# A ranked series of nanobody variants against a STAS/SEC14 domain protein

The target is a STAS/SEC14 domain-containing protein from Alphaproteobacteria: MPVTWTISHPTRLVVALAKGEVGLKDIEAYLDAVMVAEALPYRKLFDTTAASIALSDTEMMTLGARIRAYIALGPIGPLAIAATSDESYWQARMFAVLAEADRPVKIFRKLSTARDWLEGQPPGGTAHLQPPASNDT

The starting nanobody is: QVQLVESGGGLVQAGGSLRLSCAASGFTLSGYLAAWFRRAPGKEREFVAAIVVSDGRTFYTDSVKGRFTISRDHAKNTVSLQMNSLRPEDTAVYYCATNDIRDDDEYWGQGTRVTVSA

In silico complex, binder last:
């Protein structure tokens, strides 16, 4: 699968890795998994450093409209995108504009700086929920 | 000093037109993605339109297609939004934003208010 992911409920963190040629359907499958796991408010790292993501203008608008529709479901957590090439970086910037959902979004050339920035963000999803039964406060 | 300044907002009746302008100072818009966003009272900020300043490609949210036109003026270092056939649901504060593809810097204007009366 061109997009693989892990969702950590204890740390409220989503990590997605895009590898090789990635299309709209691959990203939508990832978003479906985030929705099913109720992880929209989590911090998210999307690593595209090993990928070629070639979405058409129409496909980027479709993806953007989908993200904007998530606002009605509740808070959406911070997003860091790692994109090394100029083309990937520019595509990620365009996506951030088209998928504006009033949450922190930042694009980085290196995975390490993306991860560092994201670790400085709130974990998300705590506004309407008590800590899990194990209570870590 | 880097600045974006929006202008052209105001009160207009439904079916009317307004032209918003976004002037950049302290940097040149070429090589940037420029966009208009809006925030209606009690709502989240939403995307309206964008232009790739270097090649002129444009993007519009569905609710404004055919009514709004985003354009650039390299000589004036501005991006404009022509808004025709305005509807009450277009009432919002409109913000201009740009980003530098070489850097993670993002610039936002202070906003200009558009009110469309029935």

The site is largely helical, with a hydrophobic surface formed by target M61, W90, M94, V97 and L98 and charges nearby at D57, R93, E100, D102 and K106. The nanobody covers it with all three CDR loops and part of its framework. Numbering is sequential along each chain and follows no antibody scheme.

All structures and outcomes here are computed predictions, untested by experiment. Each mutant is made from and compared with the parent sequence, the best design so far, and its replacements are carried forward only if it ranks higher.

## 1. E106->Y

Binder E106, in CDR3, has no lasting contact with the target. With E106->Y, predicted binding holds, and the parent sequence stays as it is.

The tyrosine lies against target A96 and V97 and hydrogen-bonds to their backbone. Binder D104 gains a hydrogen bond to target Y89 but loses its salt bridge to target K106, and binder V52 leaves target W90. The gains and losses probably cancel.

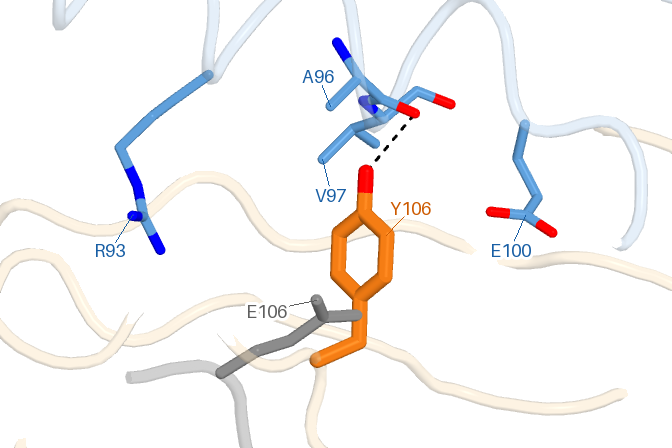
E106->Y, with the old side chain in gray, the new one in orange, and target R93, A96, V97 and E100 in blue. Each close-up shows one of several predicted models, with close polar atoms joined by dashes; some don't hold up in repeat predictions, and the text doesn't count them.

## 2. R57->N/I101->R/D104->E

In CDR2, R57 forms a salt bridge with target D57. In CDR3, I101 rests on target W90, while D104 pairs with target K106 and makes a backbone hydrogen bond to target Y89. Against the target, this form is predicted to perform far worse than the parent sequence.

No reliable binding geometry emerges. Removing the charge at 57 or putting a charge against the tryptophan could each be costly.

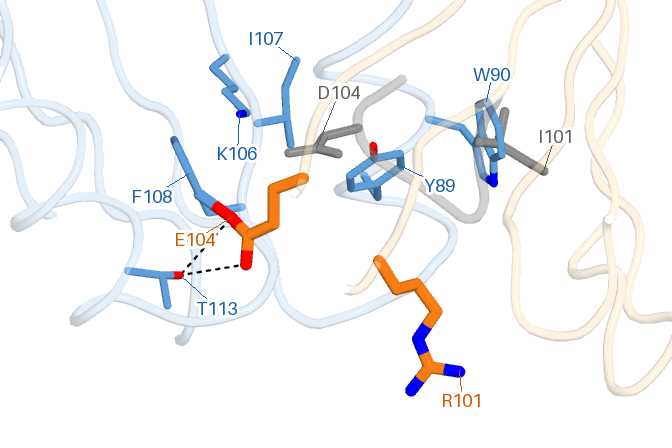
D104->E and I101->R near target Y89, W90 and K106.

## 3. V52->F

V52, in CDR2, sits against target W90. The binder bearing V52->F is predicted to underperform the parent sequence by a wide margin.

It cannot be placed on the target with confidence. Mutant 1 loses the valine's W90 contact without a net penalty, so the likelier trouble is a ring too large for the space.

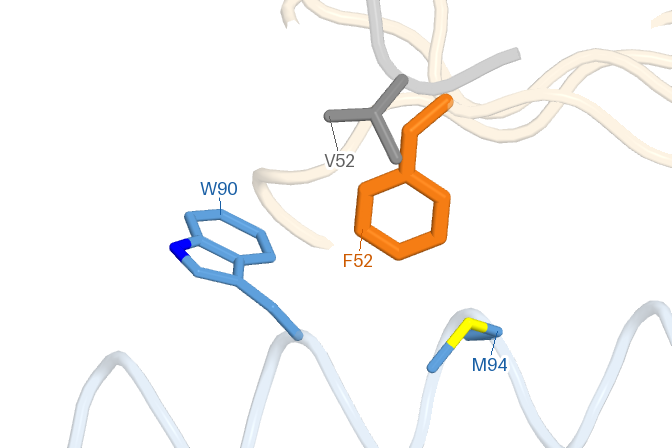
V52->F beside target W90 and M94.

## 4. F59->Q/I101->W/R102->W

F59, in CDR2, lies across target D57, M61, M94 and L98. Binder I101 meets target W90, and its CDR3 neighbour R102 grazes target R109. When all three are replaced, predicted binding worsens sharply.

The complex is too uncertain to read. Glutamine probably covers the methionine-rich patch poorly, though the adjacent tryptophans could also crowd CDR3.

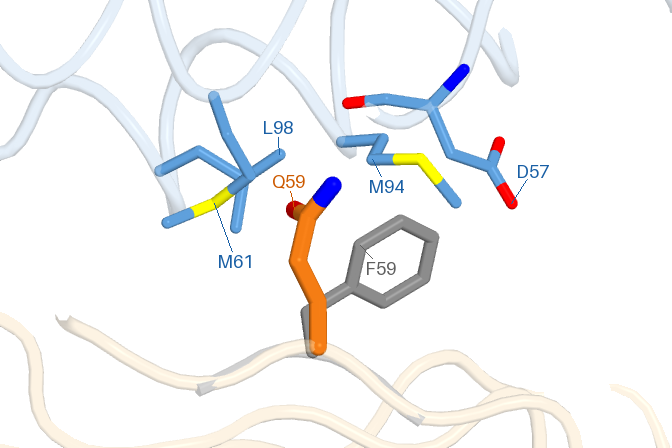
F59->Q superimposed on the parent's pose, with target D57, M61, M94 and L98.

## 5. I101->Y/D103->M/E106->Y

Within CDR3, I101 touches target W90, D103 makes a backbone hydrogen bond to target Y89, and E106 has no regular partner. This form performs far worse than the parent sequence in the prediction.

There is no dependable pose. Since E106->Y is tolerated alone, suspicion falls on the replacements at 101 and 103.

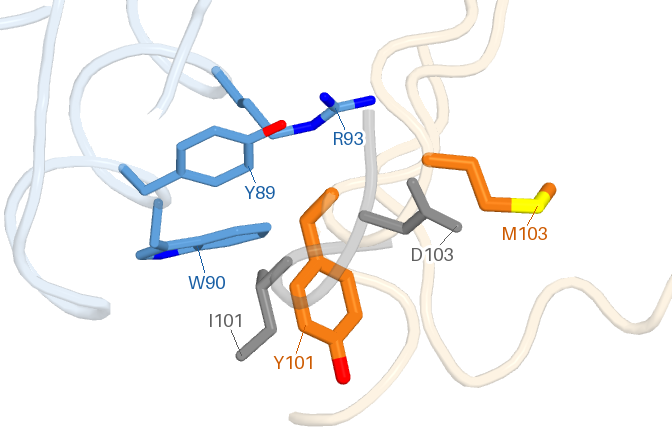
I101->Y and D103->M with target Y89, W90 and R93.

## 6. F59->N

Here the only change is to binder F59, the ring covering target D57, M61, M94 and L98. The binder bearing F59->N falls far below the parent sequence in predicted binding.

Its position on the target becomes uncertain, and this time the loss belongs to one residue. A short, polar amide presumably cannot substitute for a broad hydrophobic face against methionine and leucine.

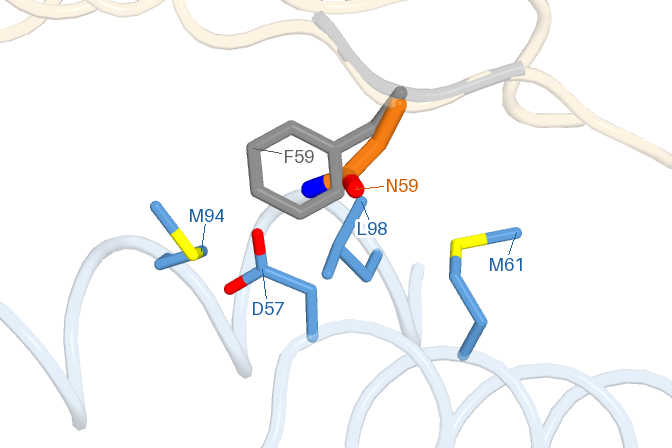
F59->N overlaid on the parent's pose, facing target D57, M61, M94 and L98.

## 7. A35->R/F59->R/I101->Y

A35, in CDR1, just brushes target V97, while binder F59 covers the target's M61 patch and binder I101 meets target W90. With these replacements, modelled binding deteriorates greatly.

No convincing complex results. Both arginines would bring charge into nonpolar surroundings, where shedding water is expensive, but the tyrosine may contribute too.

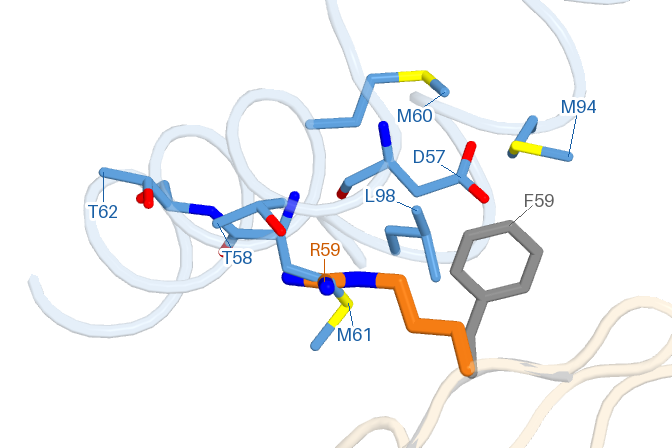
F59->R placed on the parent's pose, among target D57, M61, M94 and L98.

## 8. V52->T/R102->E/D104->H

Binder V52 contacts target W90, binder R102 skims target R109, and binder D104 engages target Y89 and K106. Against the target, this form is expected to fare much worse than the parent sequence.

The pose is unresolved. Glutamate might seem a natural partner for target R109, but any benefit is apparently outweighed, perhaps by losing the acid at 104 or adding a hydroxyl at 52.

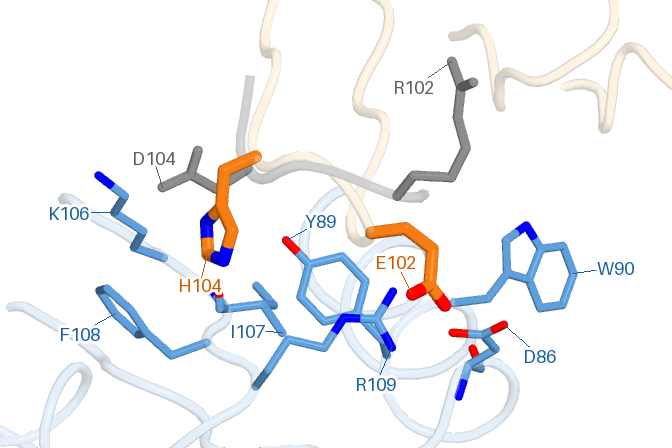
D104->H and R102->E on the parent's pose, near target Y89, K106 and R109.

## 9. L33->Q/A35->I/R102->E

L33, in CDR1, nestles against target M94 and V97. Binder A35 and R102 only graze target V97 and R109, respectively. The binder bearing these replacements is computed to trail the parent sequence badly.

No new contacts can be trusted. Glutamine may weaken the hydrophobic packing, and isoleucine may not fit where alanine does. R102->E, shared with mutant 8, is also a suspect.

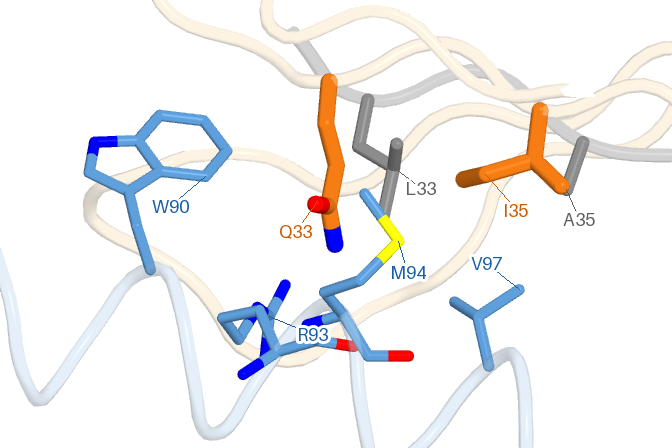
L33->Q and A35->I with target W90, R93, M94 and V97.

## 10. I101->W/R102->Y/D104->Y

In CDR3, I101 leans on target W90, R102 lies at the edge of target R109, and D104 holds target Y89 and K106. With aromatics at all three positions, predicted binding drops steeply.

The nanobody has no well-defined placement. The loop may be unable to accommodate so much bulk, and it also gives up the charge that pairs with target K106.

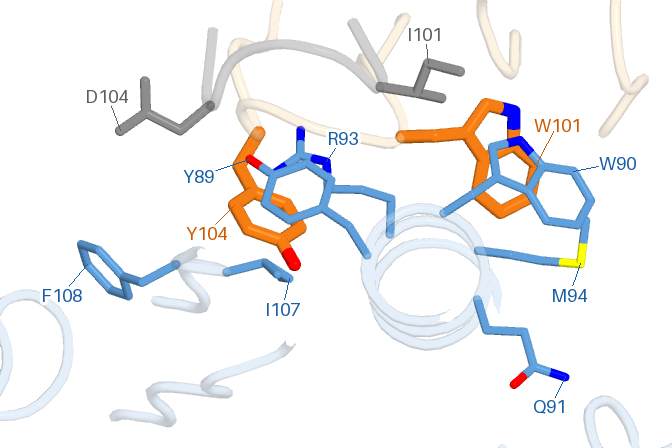
D104->Y and I101->W overlaid on the parent's pose, with target Y89, W90, R93 and M94.

## 11. I101->L

Binder I101, against target W90, is exchanged for its isomer. The I101->L form is predicted to perform far better than the parent sequence and takes its place.

Leucine keeps target W90 and also reaches R93 and M94 on the same helix. Elsewhere, framework E44 gains contact with target D102, and binder V52 leaves target W90. Size and hydrophobicity hardly change, so shape is the likely explanation: moving the branch one carbon away from the backbone may let the side chain settle against the helix.

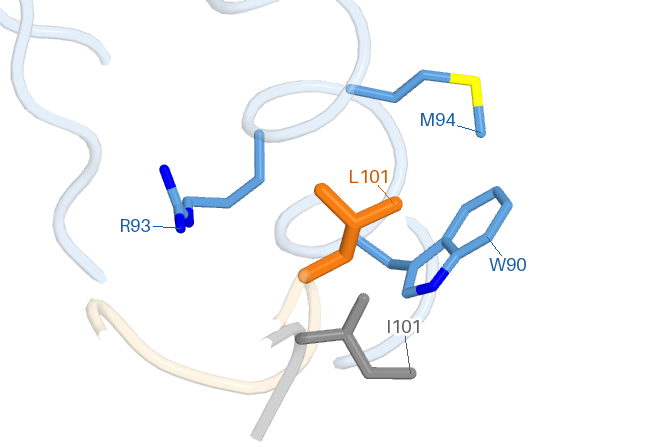
I101->L with target W90, R93 and M94, the old binder superimposed on the new pose.

## 12. N99->L/R102->F/Y107->H

In the new parent's CDR3, N99 hydrogen-bonds to target R93 and touches target V97, R102 makes a backbone hydrogen bond to target R109, and Y107 has no persistent contact. The binder bearing these replacements outperforms the parent sequence in the prediction, and all three are carried forward.

L99 lies against target R93 and V97. F102 keeps the backbone bond and adds packing against target D86 and W90, while H107 remains unengaged. Framework F47 picks up target V97, and binder L101 loses target R93. Better nonpolar coverage plausibly explains the gain, though no single replacement can be credited.

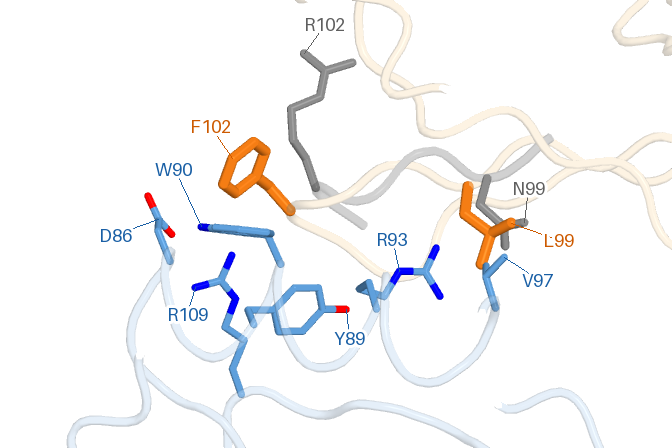
R102->F and N99->L with target D86, W90, R93, V97 and R109.

## 13. R57->Y/F59->H/D104->E

Binder R57 and D104 form salt bridges with target D57 and K106, respectively, and the D104 backbone bonds to target Y89. Binder F59 covers the target's M61 patch. With these replacements, computed binding worsens severely.

No credible pose remains. Histidine keeps a ring at 59 but is smaller and more polar, which may matter, as may the lost charge at 57 or the longer acid at 104.

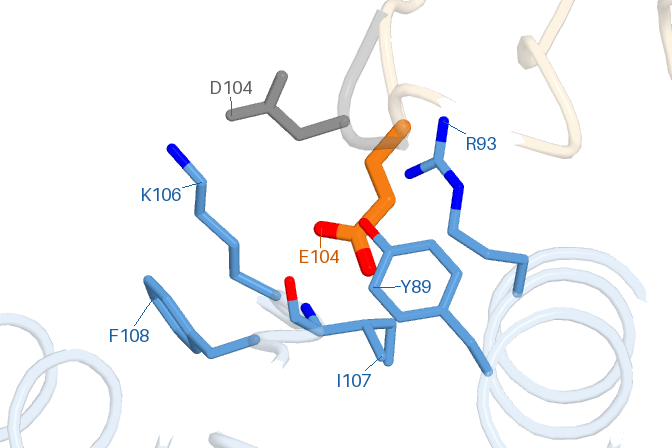
D104->E set on the parent's pose, near target Y89, R93 and K106.

## 14. F59->K/D100->Q/D105->E

Binder F59 sits on the patch around target M61 and M94, while CDR3 residues D100 and D105 make backbone hydrogen bonds to target R93. Against the target, this form is modelled as far worse than the parent sequence.

Its orientation is uncertain. Lysine on a hydrophobic patch could be enough to explain this, although longer side chains at 100 and 105 might also disturb the loop.

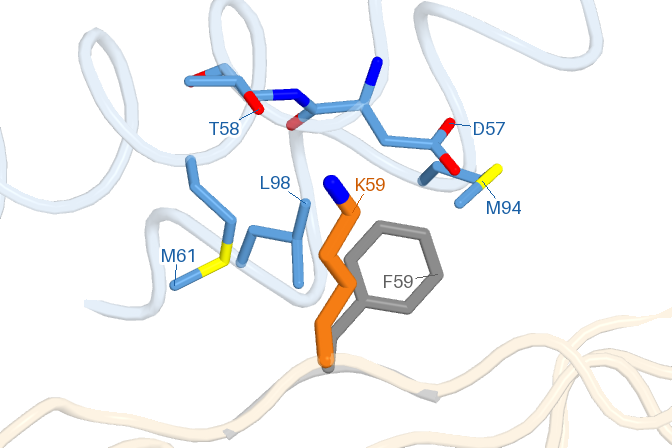
F59->K superimposed on the parent's pose, with target D57, M61, M94 and L98.

## 15. L99->V/D100->N/D103->T

In CDR3, L99 contacts target R93 and V97. The backbone of D100 bonds to target R93, and that of D103 to target Y89 and R93. The binder bearing these replacements is predicted to outperform the parent sequence and succeeds it.

All three new residues keep the same contacts. Framework W108 gains packing against target Q130, while binder D104 loses its salt bridge to target K106. The contacts do not clearly explain the improvement; a less acidic loop may simply sit more comfortably.

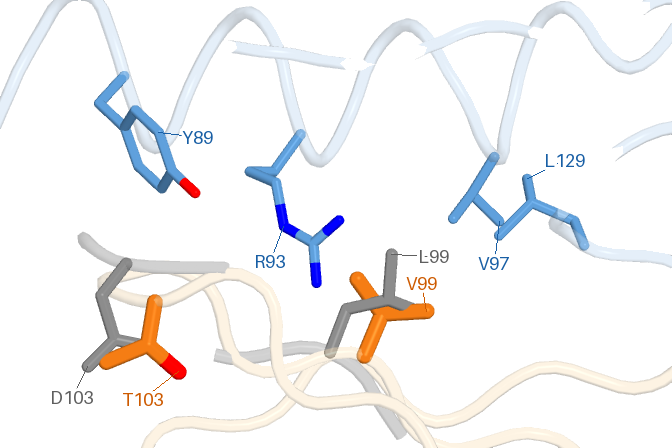
L99->V and D103->T with target Y89, R93, V97 and L129.

## 16. F59->I/N100->D/D104->N

Binder F59 still spans target D57, M61, M94 and L98, and binder N100 and D104 make backbone bonds to target R93 and Y89, respectively. On making these replacements, predicted binding falls heavily.

There is no trustworthy complex to inspect. Aspartate at 100 is tolerated in earlier parents, which points toward 59 or 104. Isoleucine is hydrophobic but may lack the reach and flat face of phenylalanine.

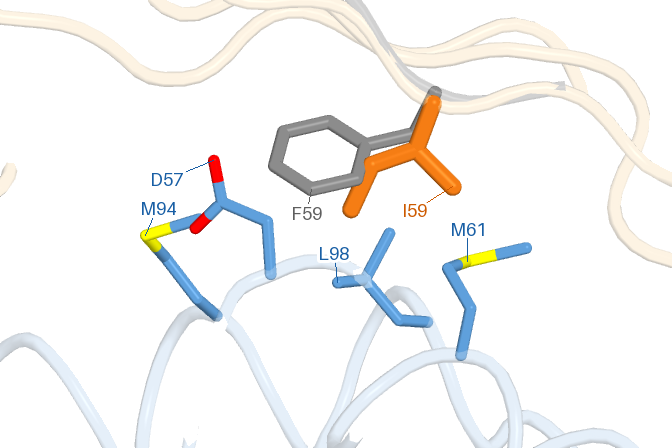
F59->I overlaid on the parent's pose, against target D57, M61, M94 and L98.

## 17. L101->W/T103->L/D105->W

Binder L101 rests on target W90. Further along CDR3, the T103 backbone bonds to target Y89 and R93, and the D105 backbone to target R93. This form is predicted to perform far worse than the parent sequence, which is retained.

The binding mode is left undefined. Larger side chains probably crowd a loop whose backbone has to approach the helix closely.

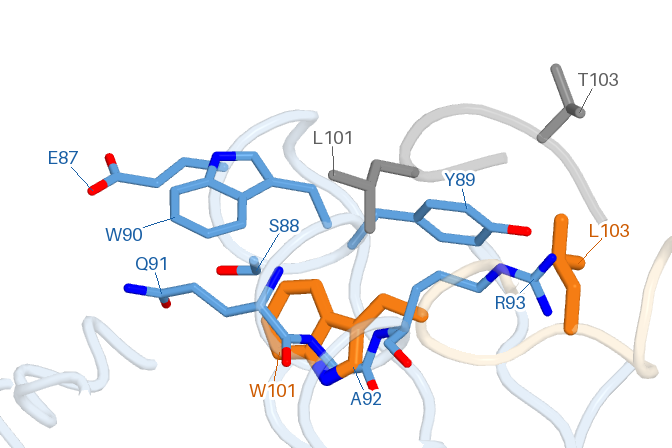
T103->L and L101->W on the parent's pose, beside target Y89, W90 and R93.

## The best design and what the target favors

Mutant 15 is the best overall, ranking far above the start in predicted binding. It carries N99->V/D100->N/I101->L/R102->F/D103->T/Y107->H, all in CDR3.

Its sequence is: QVQLVESGGGLVQAGGSLRLSCAASGFTLSGYLAAWFRRAPGKEREFVAAIVVSDGRTFYTDSVKGRFTISRDHAKNTVSLQMNSLRPEDTAVYYCATVNLFTDDEHWGQGTRVTVSA

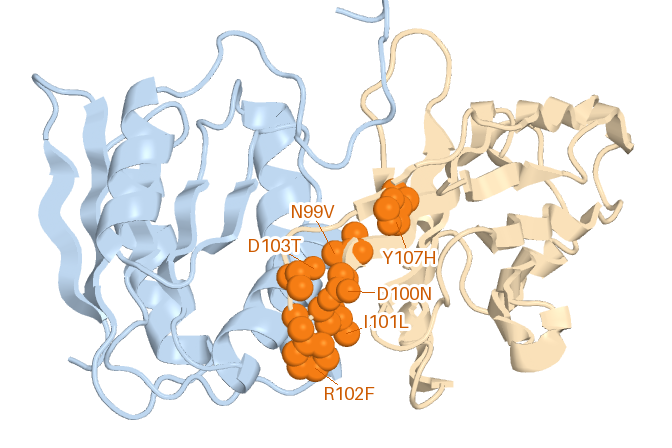
The final complex, with the target in pale blue, the binder in pale orange, and side chains that differ from the start as orange spheres.

The predictions favor closely fitted hydrophobic side chains over the target's helices. Binder F59 and F47 cover the patch around target M61 and L98, while binder L33, F37, V52 and V99 gather around target M94 and V97. At target W90, the clearest preference is for leucine over isoleucine at binder position 101. Phenylalanine at 102 appears to suit that surface too, though it is tested only alongside other replacements.

Polar and framework contacts complete the favored interface. Binder positions 100 and 102 to 105 make backbone hydrogen bonds along target Y89, R93 and R109, so they probably need side chains that preserve the loop's shape. Binder R57 pairs with target D57, whereas the salt bridge to target K106 appears dispensable. Framework R45, Y95 and W108 meet the target loop from L129 to P131.

The predictions argue most directly against a small polar residue at binder position 59 and a bulky ring at 52. Every mutant that gives up F59 fares badly. So does every one that places an aromatic or arginine at 101, enlarges A35, or replaces L33, R57 or D104, although those warnings rest on combined replacements and are less certain.